# Side-chain substitutions in an antibody Fv against a putative pre-16S rRNA nuclease

The target is a putative pre-16S rRNA nuclease from Synergistales: MGNILALDIGSVRIGVAISDPLGIFAQGVGFLDAKGNWLEELARIINEHDVSTIVVGLPVRTTGKQDREANKIVALVEKLKKIFPDITFILWDERYTTAMAQKFLRESNMSGEKRRSKVDMVAASLLLQSYLDFKNLSDNPKNC

The starting Fv, with heavy and light chains each numbered sequentially, is: VH: DVQLQESGPSLVKPSQTLSLTCSVTGDGFFVFNASWIRKFPGNRLEYMGYVTIFGVTHYNPSLKSRISITRDTSKNQYYLDLNSVTTEDTATYYCANGGGEYWGQGTLVTVSA VL: DIVLTQSPATLSVTPGNSVSLSCRASQSVGSYLHWYQQKSHESPRLLIKYASKSMSGIPSRFSGSGSGTDFTLSINSVETEDFGMYFCQQLGSYNYTFGGGTKLEIK

Folding the sequences together gives this model.
């Protein structure tokens, strides 16, 4: 059983989170530079943590612009499947995760720039935790 | 840095409910998940259970009929309720994040008639 | 439940000497084992996660090794601040469990 990793893909930064081995707890790892060589760094993280599943945030589809952003994510995931053929990719709803991240970080008294960089990592963690909770309820309903 | 702090009564009578609060404060990273752990006299540690930021719980089977772990995201607090306590529930109670990287200072709870 | 057996129960050492603390699991936990230090009247402090990954700020004299069922915490050149209790915790299976602890004390 490999670990589960989450990506919150943005135009500037990609938030990264990883699960514990049992798939119970999400923990933020950091972010990748979306305009840099982030695929090479992602490959390193996959190997280092024995990742078998990657959860990718899918933007809300309420406008035509949001449809185009969601289509970009879907197309990117199709490319990632070719690069990492042994990884299971899951598209997961990120509707509430960024808003929750902003709310939690407003209480931290961070500067705007520090808060923005943390928002991506926190959003990736919330995305992953929501997937883990759903999966665990579906797989083990009597344990809740 | 993230700080966790337990609060609640230090003395509880048998058959009552032990109720504790874990408050999360600090600059920087959130605690997304919380665990409750207790240490008995004689240095035995027992994992009691966890709650995720979305309210999903898992409890130690030996406690499942008596334990409730909850959270309030607006207060950044986590709660432990342990029903029908006995003197065997006397312990120091800790809250921690799910990875065990941050622990509260612990609070001693004595169950005595 | 996975039982973690720590040995010895008490380890007496003269500062400057090196020691090894053992944790044996009743079933394989892979590499999913943490080591904690707990001094009197303090909360546990995570030293090593996932058998061998040292936490930030932990002195380099602490190291962890092992996988499966047999794990070791090594302390090279023990210092006076190192005396206290050491616990292992497995995270490879539900009902996370702790070992009974090893007391490291001055000889």
């Amino acid at each position: 059983m490999g670990n589960i990793l989450a990506l919150d893909i943005g135009s500037v930064r990609i938030g990264v989170a990883i699960s514990d081995p049992l798939g119970i707890f999400a923990q933020g790892v950091g972010f990748l530079d979306a305009k840099g060589n982030w695929l090479e760094e992602l490959a390193r993280i996959i190997n280092e943590h024995d990742v078998s599943t990657i959860v990718v945030g899918l933007p809300v589809r309420t406008t035509g612009k949001q449809d185009r952003e969601a289509n970009k994510i879907v197309a990117l995931v199709e490319k990632l499947k070719k690069i990492f053929p042994d990884i299971t990719f899951i598209l997961w709803d990120e509707r509430y995760t960024t808003a929750m991240a902003q709310k939690f970080l407003r209480e931290s008294n961070m500067s705007g720039e520090k808060r923005r960089s943390k928002v991506d990592m926190v959003a990736a963690s919330l995305l992953l935790q929501s997937y883990l909770d759903f999966k665990n309820l579906s797989d083990n309903p009597k344990n809740c | 840095d993230v700080q966790l702090q337990e609060s609640g009564p230090s003395l509880v009578k048998p058959s009552q409910t032990l109720s504790l609060t874990c408050s999360v404060t600090g600059d920087g990273f959130f605690v997304f998940n919380a665990s409750w752990i207790r240490k008995f006299p004689g240095n035995r540690l027992e994992y009691m259970g966890y709650v995720t930021i979305f309210g999903v719980t898992h409890y130690n089977p030996s406690l499942k009929s008596r334990i409730s772990i909850t959270r309030d995201t607006s207060k950044n607090q986590y709660y432990l309720d342990l029903n029908s306590v006995t003197t065997e529930d006397t312990a120091t109670y800790y809250c921690a994040n799910g990875g065990g990287e941050y622990w509260g200072q612990g609070t001693l709870v004595t169950v005595s008639a | 439940d996975i039982v973690l057996t720590q040995s010895p129960a008490t380890l007496s050492v003269t500062p400057g000497n090196s020691v090894s603390l053992s944790c044996r699991a009743s079933q394989s936990v892979g590499s999913y084992l943490h080591w904690y230090q707990q001094k009197s009247h303090e909360s546990p402090r995570l030293l090593i996660k996932y058998a061998s990954k040292s936490m930030s700020g932990i002195p380099s004299r602490f190291s962890g090794s092992g996988s499966g069922t047999d794990f070791t915490l090594s302390i090279n050149s023990v210092e006076t601040e190192d005396f206290g209790m050491y616990f292992c915790q497995q995270l490879g299976s539900y009902n996370y469990t702790f070992g009974g602890g090893t007391k490291l004390e001055i000889k």

None of these binders has been made or assayed, so all structures and effects on binding are predictions.

Variant 1. Heavy F54W leaves predicted affinity about the same, and the starting design remains the reference. In CDR-H2, heavy Phe54 lies against the target's helical residues Met100, Leu126, Gln129, Ser130 and Asp133. Tryptophan gives up Met100 and Asp133 but hydrogen-bonds to the Leu126 backbone, apparently an even exchange.

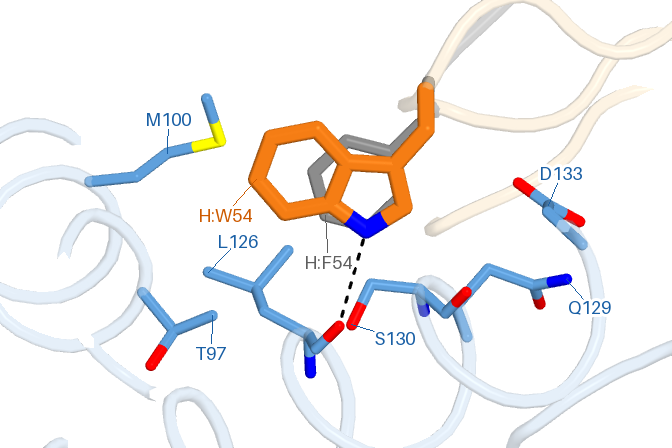
Heavy F54W beside target Met100, Leu126, Gln129, Ser130 and Asp133, with the old side chain gray, the new one orange and target residues blue. These views use one predicted model apiece and draw its polar contacts as dashes; the text counts only contacts that most of the models share.

Variant 2. With heavy F30I + N33G + Y50K and light G92R, predicted affinity is far lower. No reliable complex is modelled, so only the old contacts are informative. Heavy Phe30 covers target Phe104, Leu105 and Val122; heavy Asn33 hydrogen-bonds to target Gln129; heavy Tyr50 rests on target Ile24 and Phe25. Light Gly92 only grazes target Leu22. Lost nonpolar surface and a lost hydrogen bond are plausible causes, but cannot be separated.

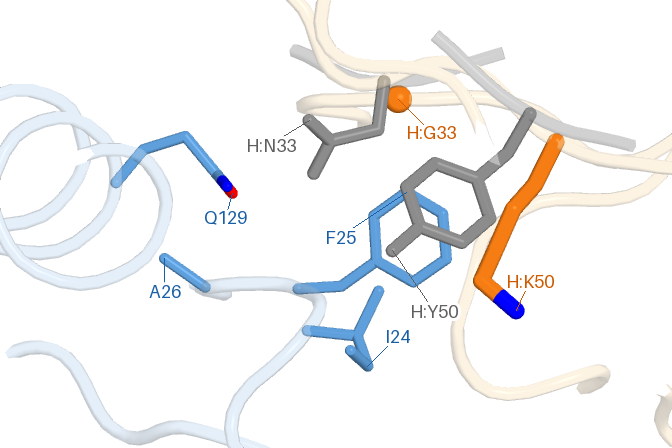
Heavy Y50K and N33G near target Ile24, Phe25, Ala26 and Gln129.

Variant 3. Light Y50R gives much lower predicted affinity. The CDR-L2 tyrosine lies against Pro21 in a target loop, and the arginine variant has no dependable binding mode. Aromatic faces pair well with proline rings, a fit that a flexible, charged chain probably cannot reproduce.

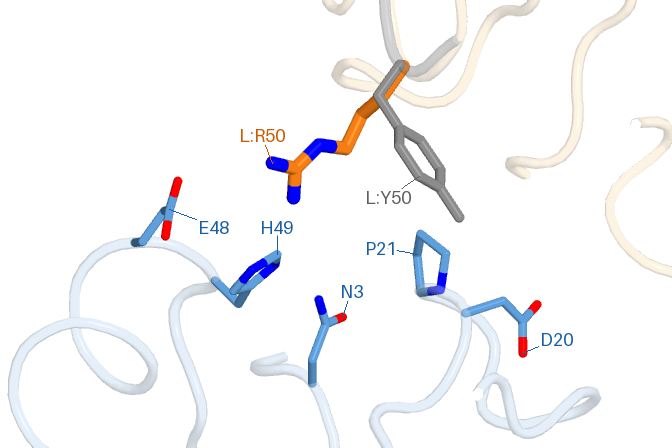
Light Y50R, laid onto the earlier design's pose, near target Asp20, Pro21, Glu48 and His49.

Variant 4. Heavy G98R also lowers predicted affinity sharply, leaving the complex uncertain. This CDR-H3 glycine makes only marginal contact with target Phe25. There may be no room for a long side chain, or the loop may need a backbone conformation that favors glycine.

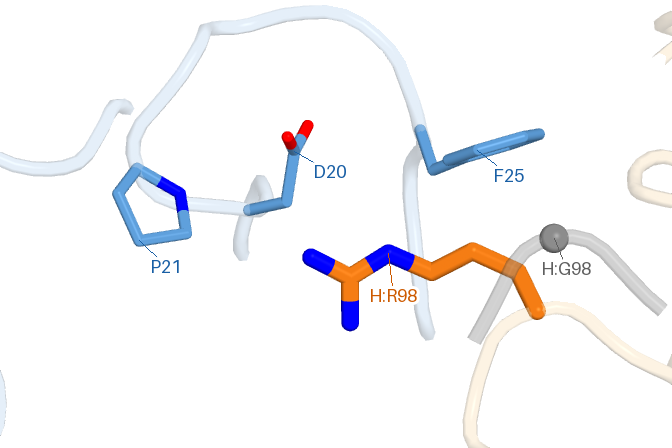
Heavy G98R near target Asp20, Pro21 and Phe25.

Variant 5. For heavy F32M + F54V + G98L and light S93M, predicted affinity is far lower and no convincing pose emerges. Heavy Phe32, which lies on target Val122, Ser125 and Leu126, loses its ring, as does heavy Phe54. Heavy position 98 again gains bulk, while light Ser93 has little contact to lose, merely brushing target Leu22. Any of these changes could contribute.

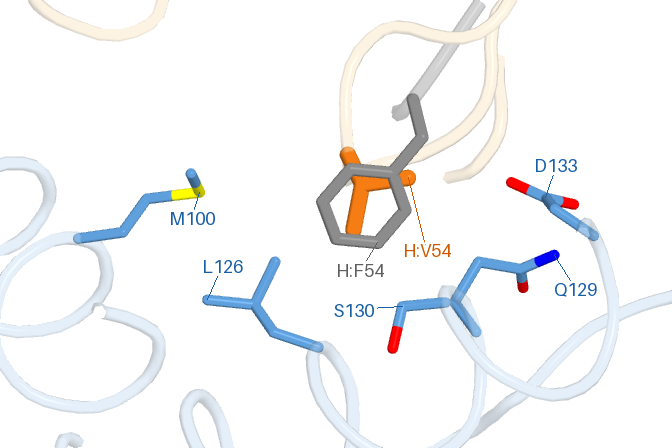
Heavy F54V beside target Met100, Leu126, Gln129, Ser130 and Asp133.

Variant 6. Heavy T52I results in far lower predicted affinity, with no well-defined complex. The CDR-H2 threonine sits against target Gln129 and Asp133 and hydrogen-bonds to the latter. Isoleucine keeps the branched shape but is larger and has no hydroxyl, so it probably crowds a carboxylate that it cannot satisfy.

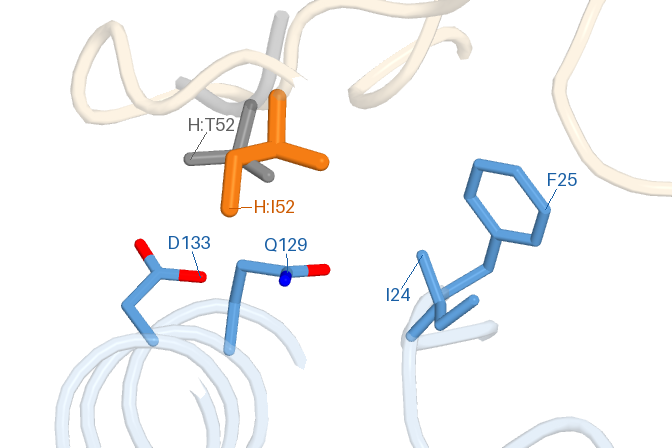
Heavy T52I near target Ile24, Phe25, Gln129 and Asp133.

Variant 7. Under heavy G98V, predicted affinity is again much lower and the pose unresolved. Even a modest, uncharged side chain is poorly tolerated beside target Phe25. Taken with the arginine result, this points to space or backbone geometry as the constraint, more than charge.

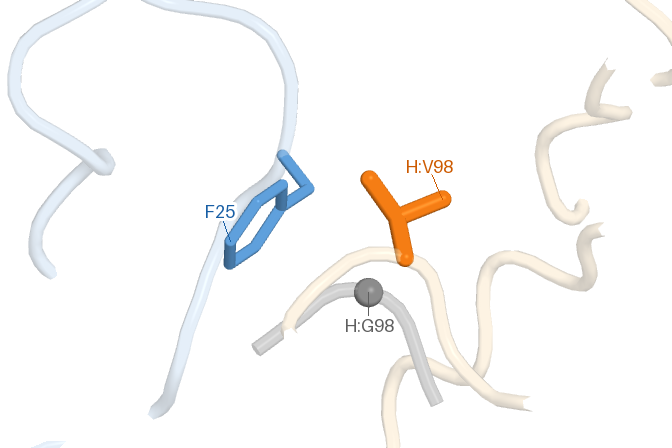
Heavy G98V beside target Phe25.

Variant 8. Light L91P + Y96R makes little difference to predicted affinity and is not carried forward. In CDR-L3, light Tyr96 hydrogen-bonds to target Asp20 and contacts Leu22 and Phe25; arginine retains only Phe25. Light Pro91 stays at the margin, near target Leu22 and Ile24. Light Tyr32 picks up target Leu22, which may offset the losses.

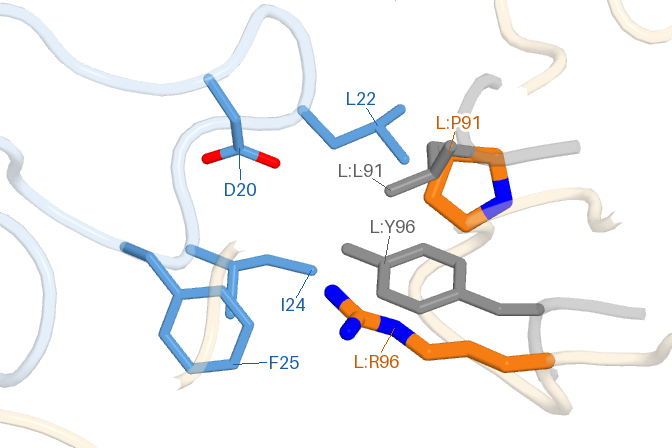
Light Y96R and L91P near target Asp20, Leu22, Ile24 and Phe25.

Variant 9. Heavy F54S lowers predicted affinity. Serine forms a hydrogen bond to target Asp133 but surrenders the broad packing of the phenylalanine ring. Since tryptophan is tolerated here, the site appears to value surface coverage more than an added polar bond.

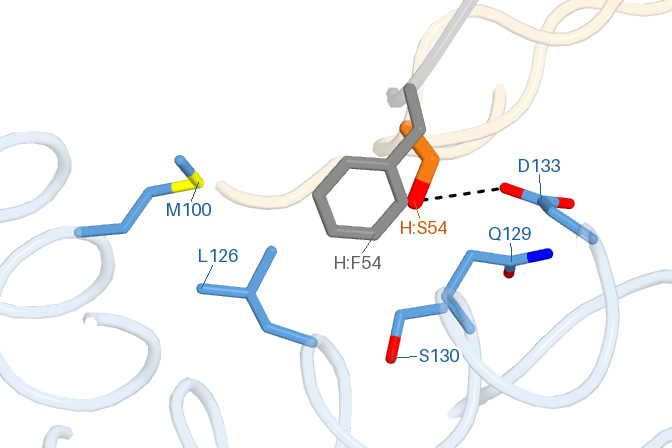
Heavy F54S beside target Met100, Leu126, Gln129, Ser130 and Asp133.

Variant 10. Combining heavy Y50E + F54W gives far lower predicted affinity and no trustworthy complex. Because F54W alone is neutral, the glutamate is the likelier cause. It replaces a ring lying on target Ile24 and Phe25 with a charge that would be costly to bury against them.

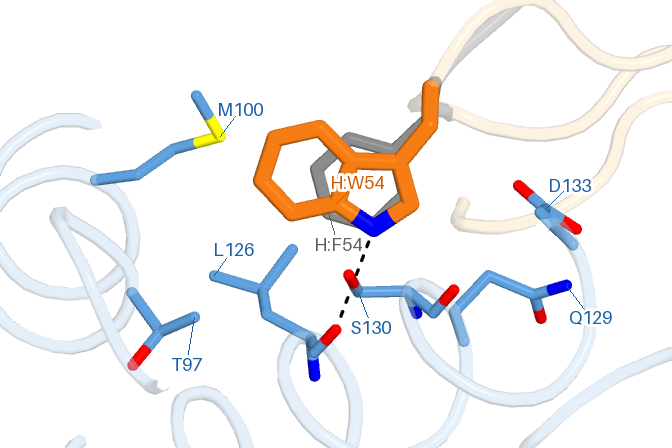
Heavy F54W near target Thr97, Met100, Leu126, Gln129, Ser130 and Asp133.

Variant 11. With heavy F54N and light Y32L, predicted affinity falls steeply, and the binding mode is undetermined. Both chains lose an aromatic contact: heavy Phe54 on the target's helical surface, and light Tyr32, in CDR-L1, on target Pro21. A small polar residue at heavy 54 recalls variant 9, although the leucine may add to the loss.

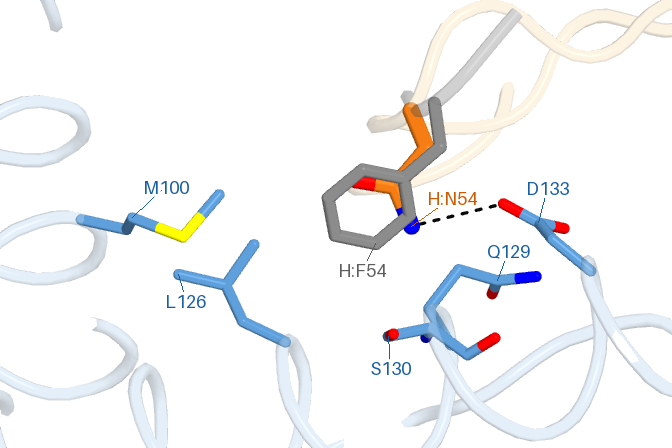
Heavy F54N beside target Met100, Leu126, Gln129, Ser130 and Asp133.

Variant 12. Heavy I53S yields lower predicted affinity. The CDR-H2 isoleucine presses against target Phe104, whereas serine loses that contact and only skims target Leu126 and Gln129. The phenyl ring seems to need a nonpolar partner large enough to reach it.

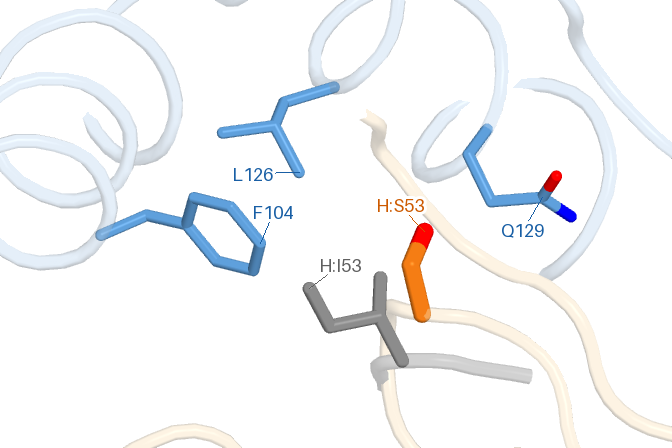
Heavy I53S near target Phe104, Leu126 and Gln129.

Variant 13. Heavy F29R + F32L raises predicted affinity and becomes the reference. In CDR-H1, heavy position 29 exchanges packing on target Met121 for a salt bridge with target Glu107. Heavy Leu32 keeps target Ser125 and Leu126 but releases Val122. The charge pair is an attractive explanation, yet leucine may also fit the helix better, and neither substitution is tried alone.

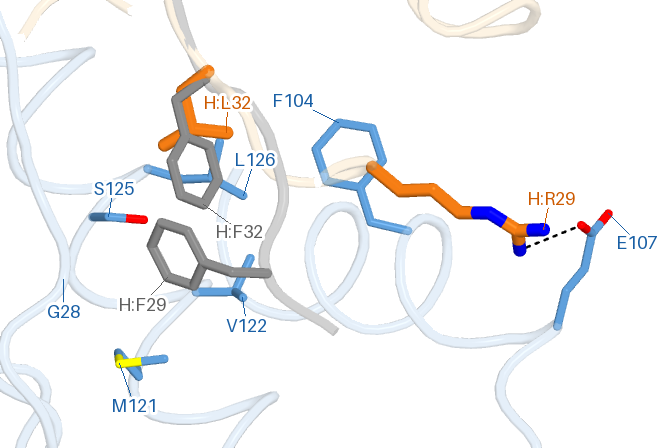
Heavy F32L and F29R near target Glu107, Met121, Val122, Ser125 and Leu126.

Variant 14. For heavy S35V + F54L and light Y32E + Y96Q, predicted affinity is far below that of the new reference, and no pose is assigned with confidence. Rings are removed from target Met100, Gln129 and Ser130 (heavy Phe54), from Pro21 (light Tyr32) and from Leu22 (light Tyr96). Valine also adds bulk where heavy Ser35 just reaches target Phe25. The combined loss of aromatic packing is a likely cause.

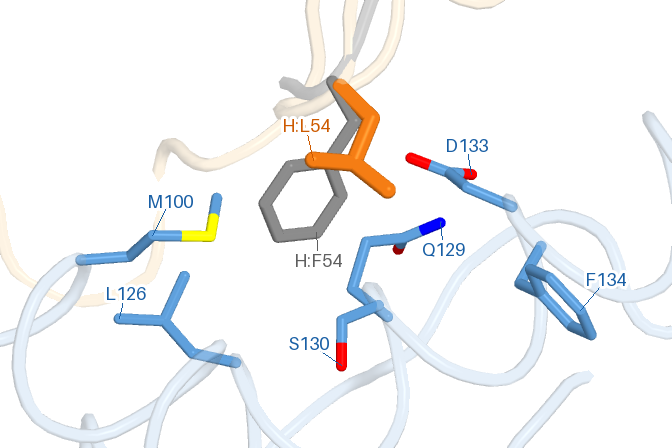
Heavy F54L near target Met100, Leu126, Gln129, Ser130, Asp133 and Phe134.

Variant 15. Light Y94R gives higher predicted affinity and is carried forward as the reference. The CDR-L3 tyrosine only grazes target Leu22, and arginine adds similarly faint contacts with target Ile24, Asn140 and Asn143. Meanwhile, light Tyr96 loses its packing on target Leu22. These contacts do not explain the gain.

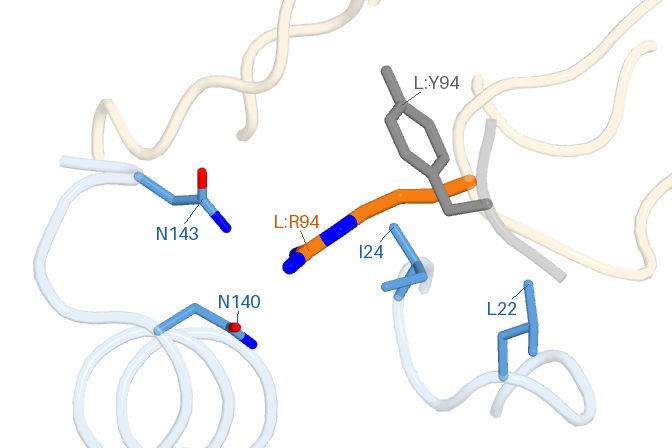
Light Y94R near target Leu22, Ile24, Asn140 and Asn143.

Variant 16. With heavy G28P + I53V + G99N and light Y32H, predicted affinity is higher again, and this variant becomes the reference. Where heavy Gly28 has only fleeting contacts, proline settles on target Phe104, Leu105, Lys118 and Val122 and may stiffen CDR-H1. Heavy Val53 keeps target Phe104 and Leu126 and adds Gln129, while light His32 keeps a ring on target Pro21. Heavy Asn99 hydrogen-bonds to target Gln27, where glycine has no steady contact, and heavy Glu101 loses its own bond to that residue. Neighbors shift too: heavy Phe30 moves from target Val122 to Gln27, heavy Arg29 gains target Met121, and heavy Leu32 gains target Phe104. Fuller nonpolar packing may underlie the improvement, but no single substitution can be credited.

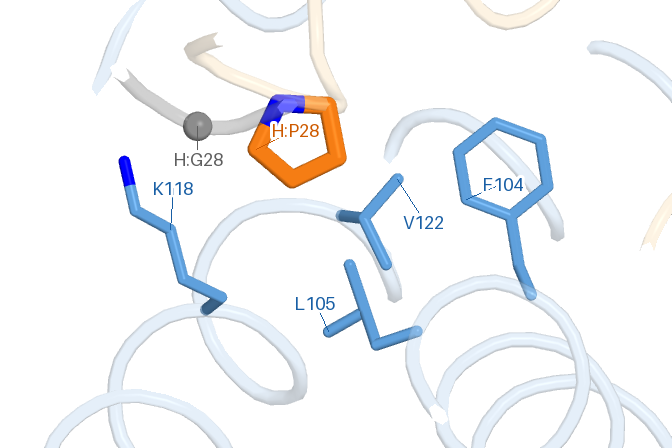
Heavy G28P, with the old binder laid onto the new pose, near target Phe104, Leu105, Lys118 and Val122.

Variant 16 is the best design overall, with a confidently modelled interface and far higher predicted affinity than the start. It carries heavy G28P + F29R + F32L + I53V + G99N and light Y32H + Y94R.

Its sequence is: VH: DVQLQESGPSLVKPSQTLSLTCSVTGDPRFVLNASWIRKFPGNRLEYMGYVTVFGVTHYNPSLKSRISITRDTSKNQYYLDLNSVTTEDTATYYCANGNGEYWGQGTLVTVSA VL: DIVLTQSPATLSVTPGNSVSLSCRASQSVGSHLHWYQQKSHESPRLLIKYASKSMSGIPSRFSGSGSGTDFTLSINSVETEDFGMYFCQQLGSRNYTFGGGTKLEIK

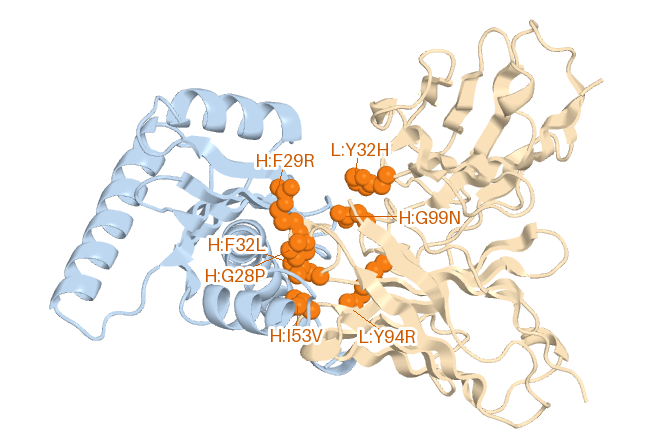
The whole final complex, with the target pale blue, the binder pale orange and side chains that differ from the start as orange spheres.

On the target's helical surface, the predictions favor close nonpolar coverage of Phe104, Leu105, Val122 and Leu126, supplied by heavy Pro28, Leu32 and a branched aliphatic residue at heavy 53. Heavy 54 does best with a large aromatic ring. The polar partners in the final model are heavy Thr52 for target Asp133, heavy Asn33 for target Gln129 and heavy Asn99 for target Gln27, with the threonine best supported by a single substitution.

On the target loop, the predictions favor rings: heavy Tyr50 against Ile24 and Phe25, and light Tyr50 with a tyrosine or histidine at light 32 against Pro21. Arginine is favored at light 94 for reasons that remain unclear. It also accompanies a gain at heavy 29, although the final model shows it lying on target Gly28 and Met121, without the Glu107 salt bridge.

The predictions argue against adding a side chain at heavy Gly98, replacing heavy Thr52 with a larger nonpolar residue, placing small polar residues at heavy 53 or 54, and putting a charge at position 50 of either chain.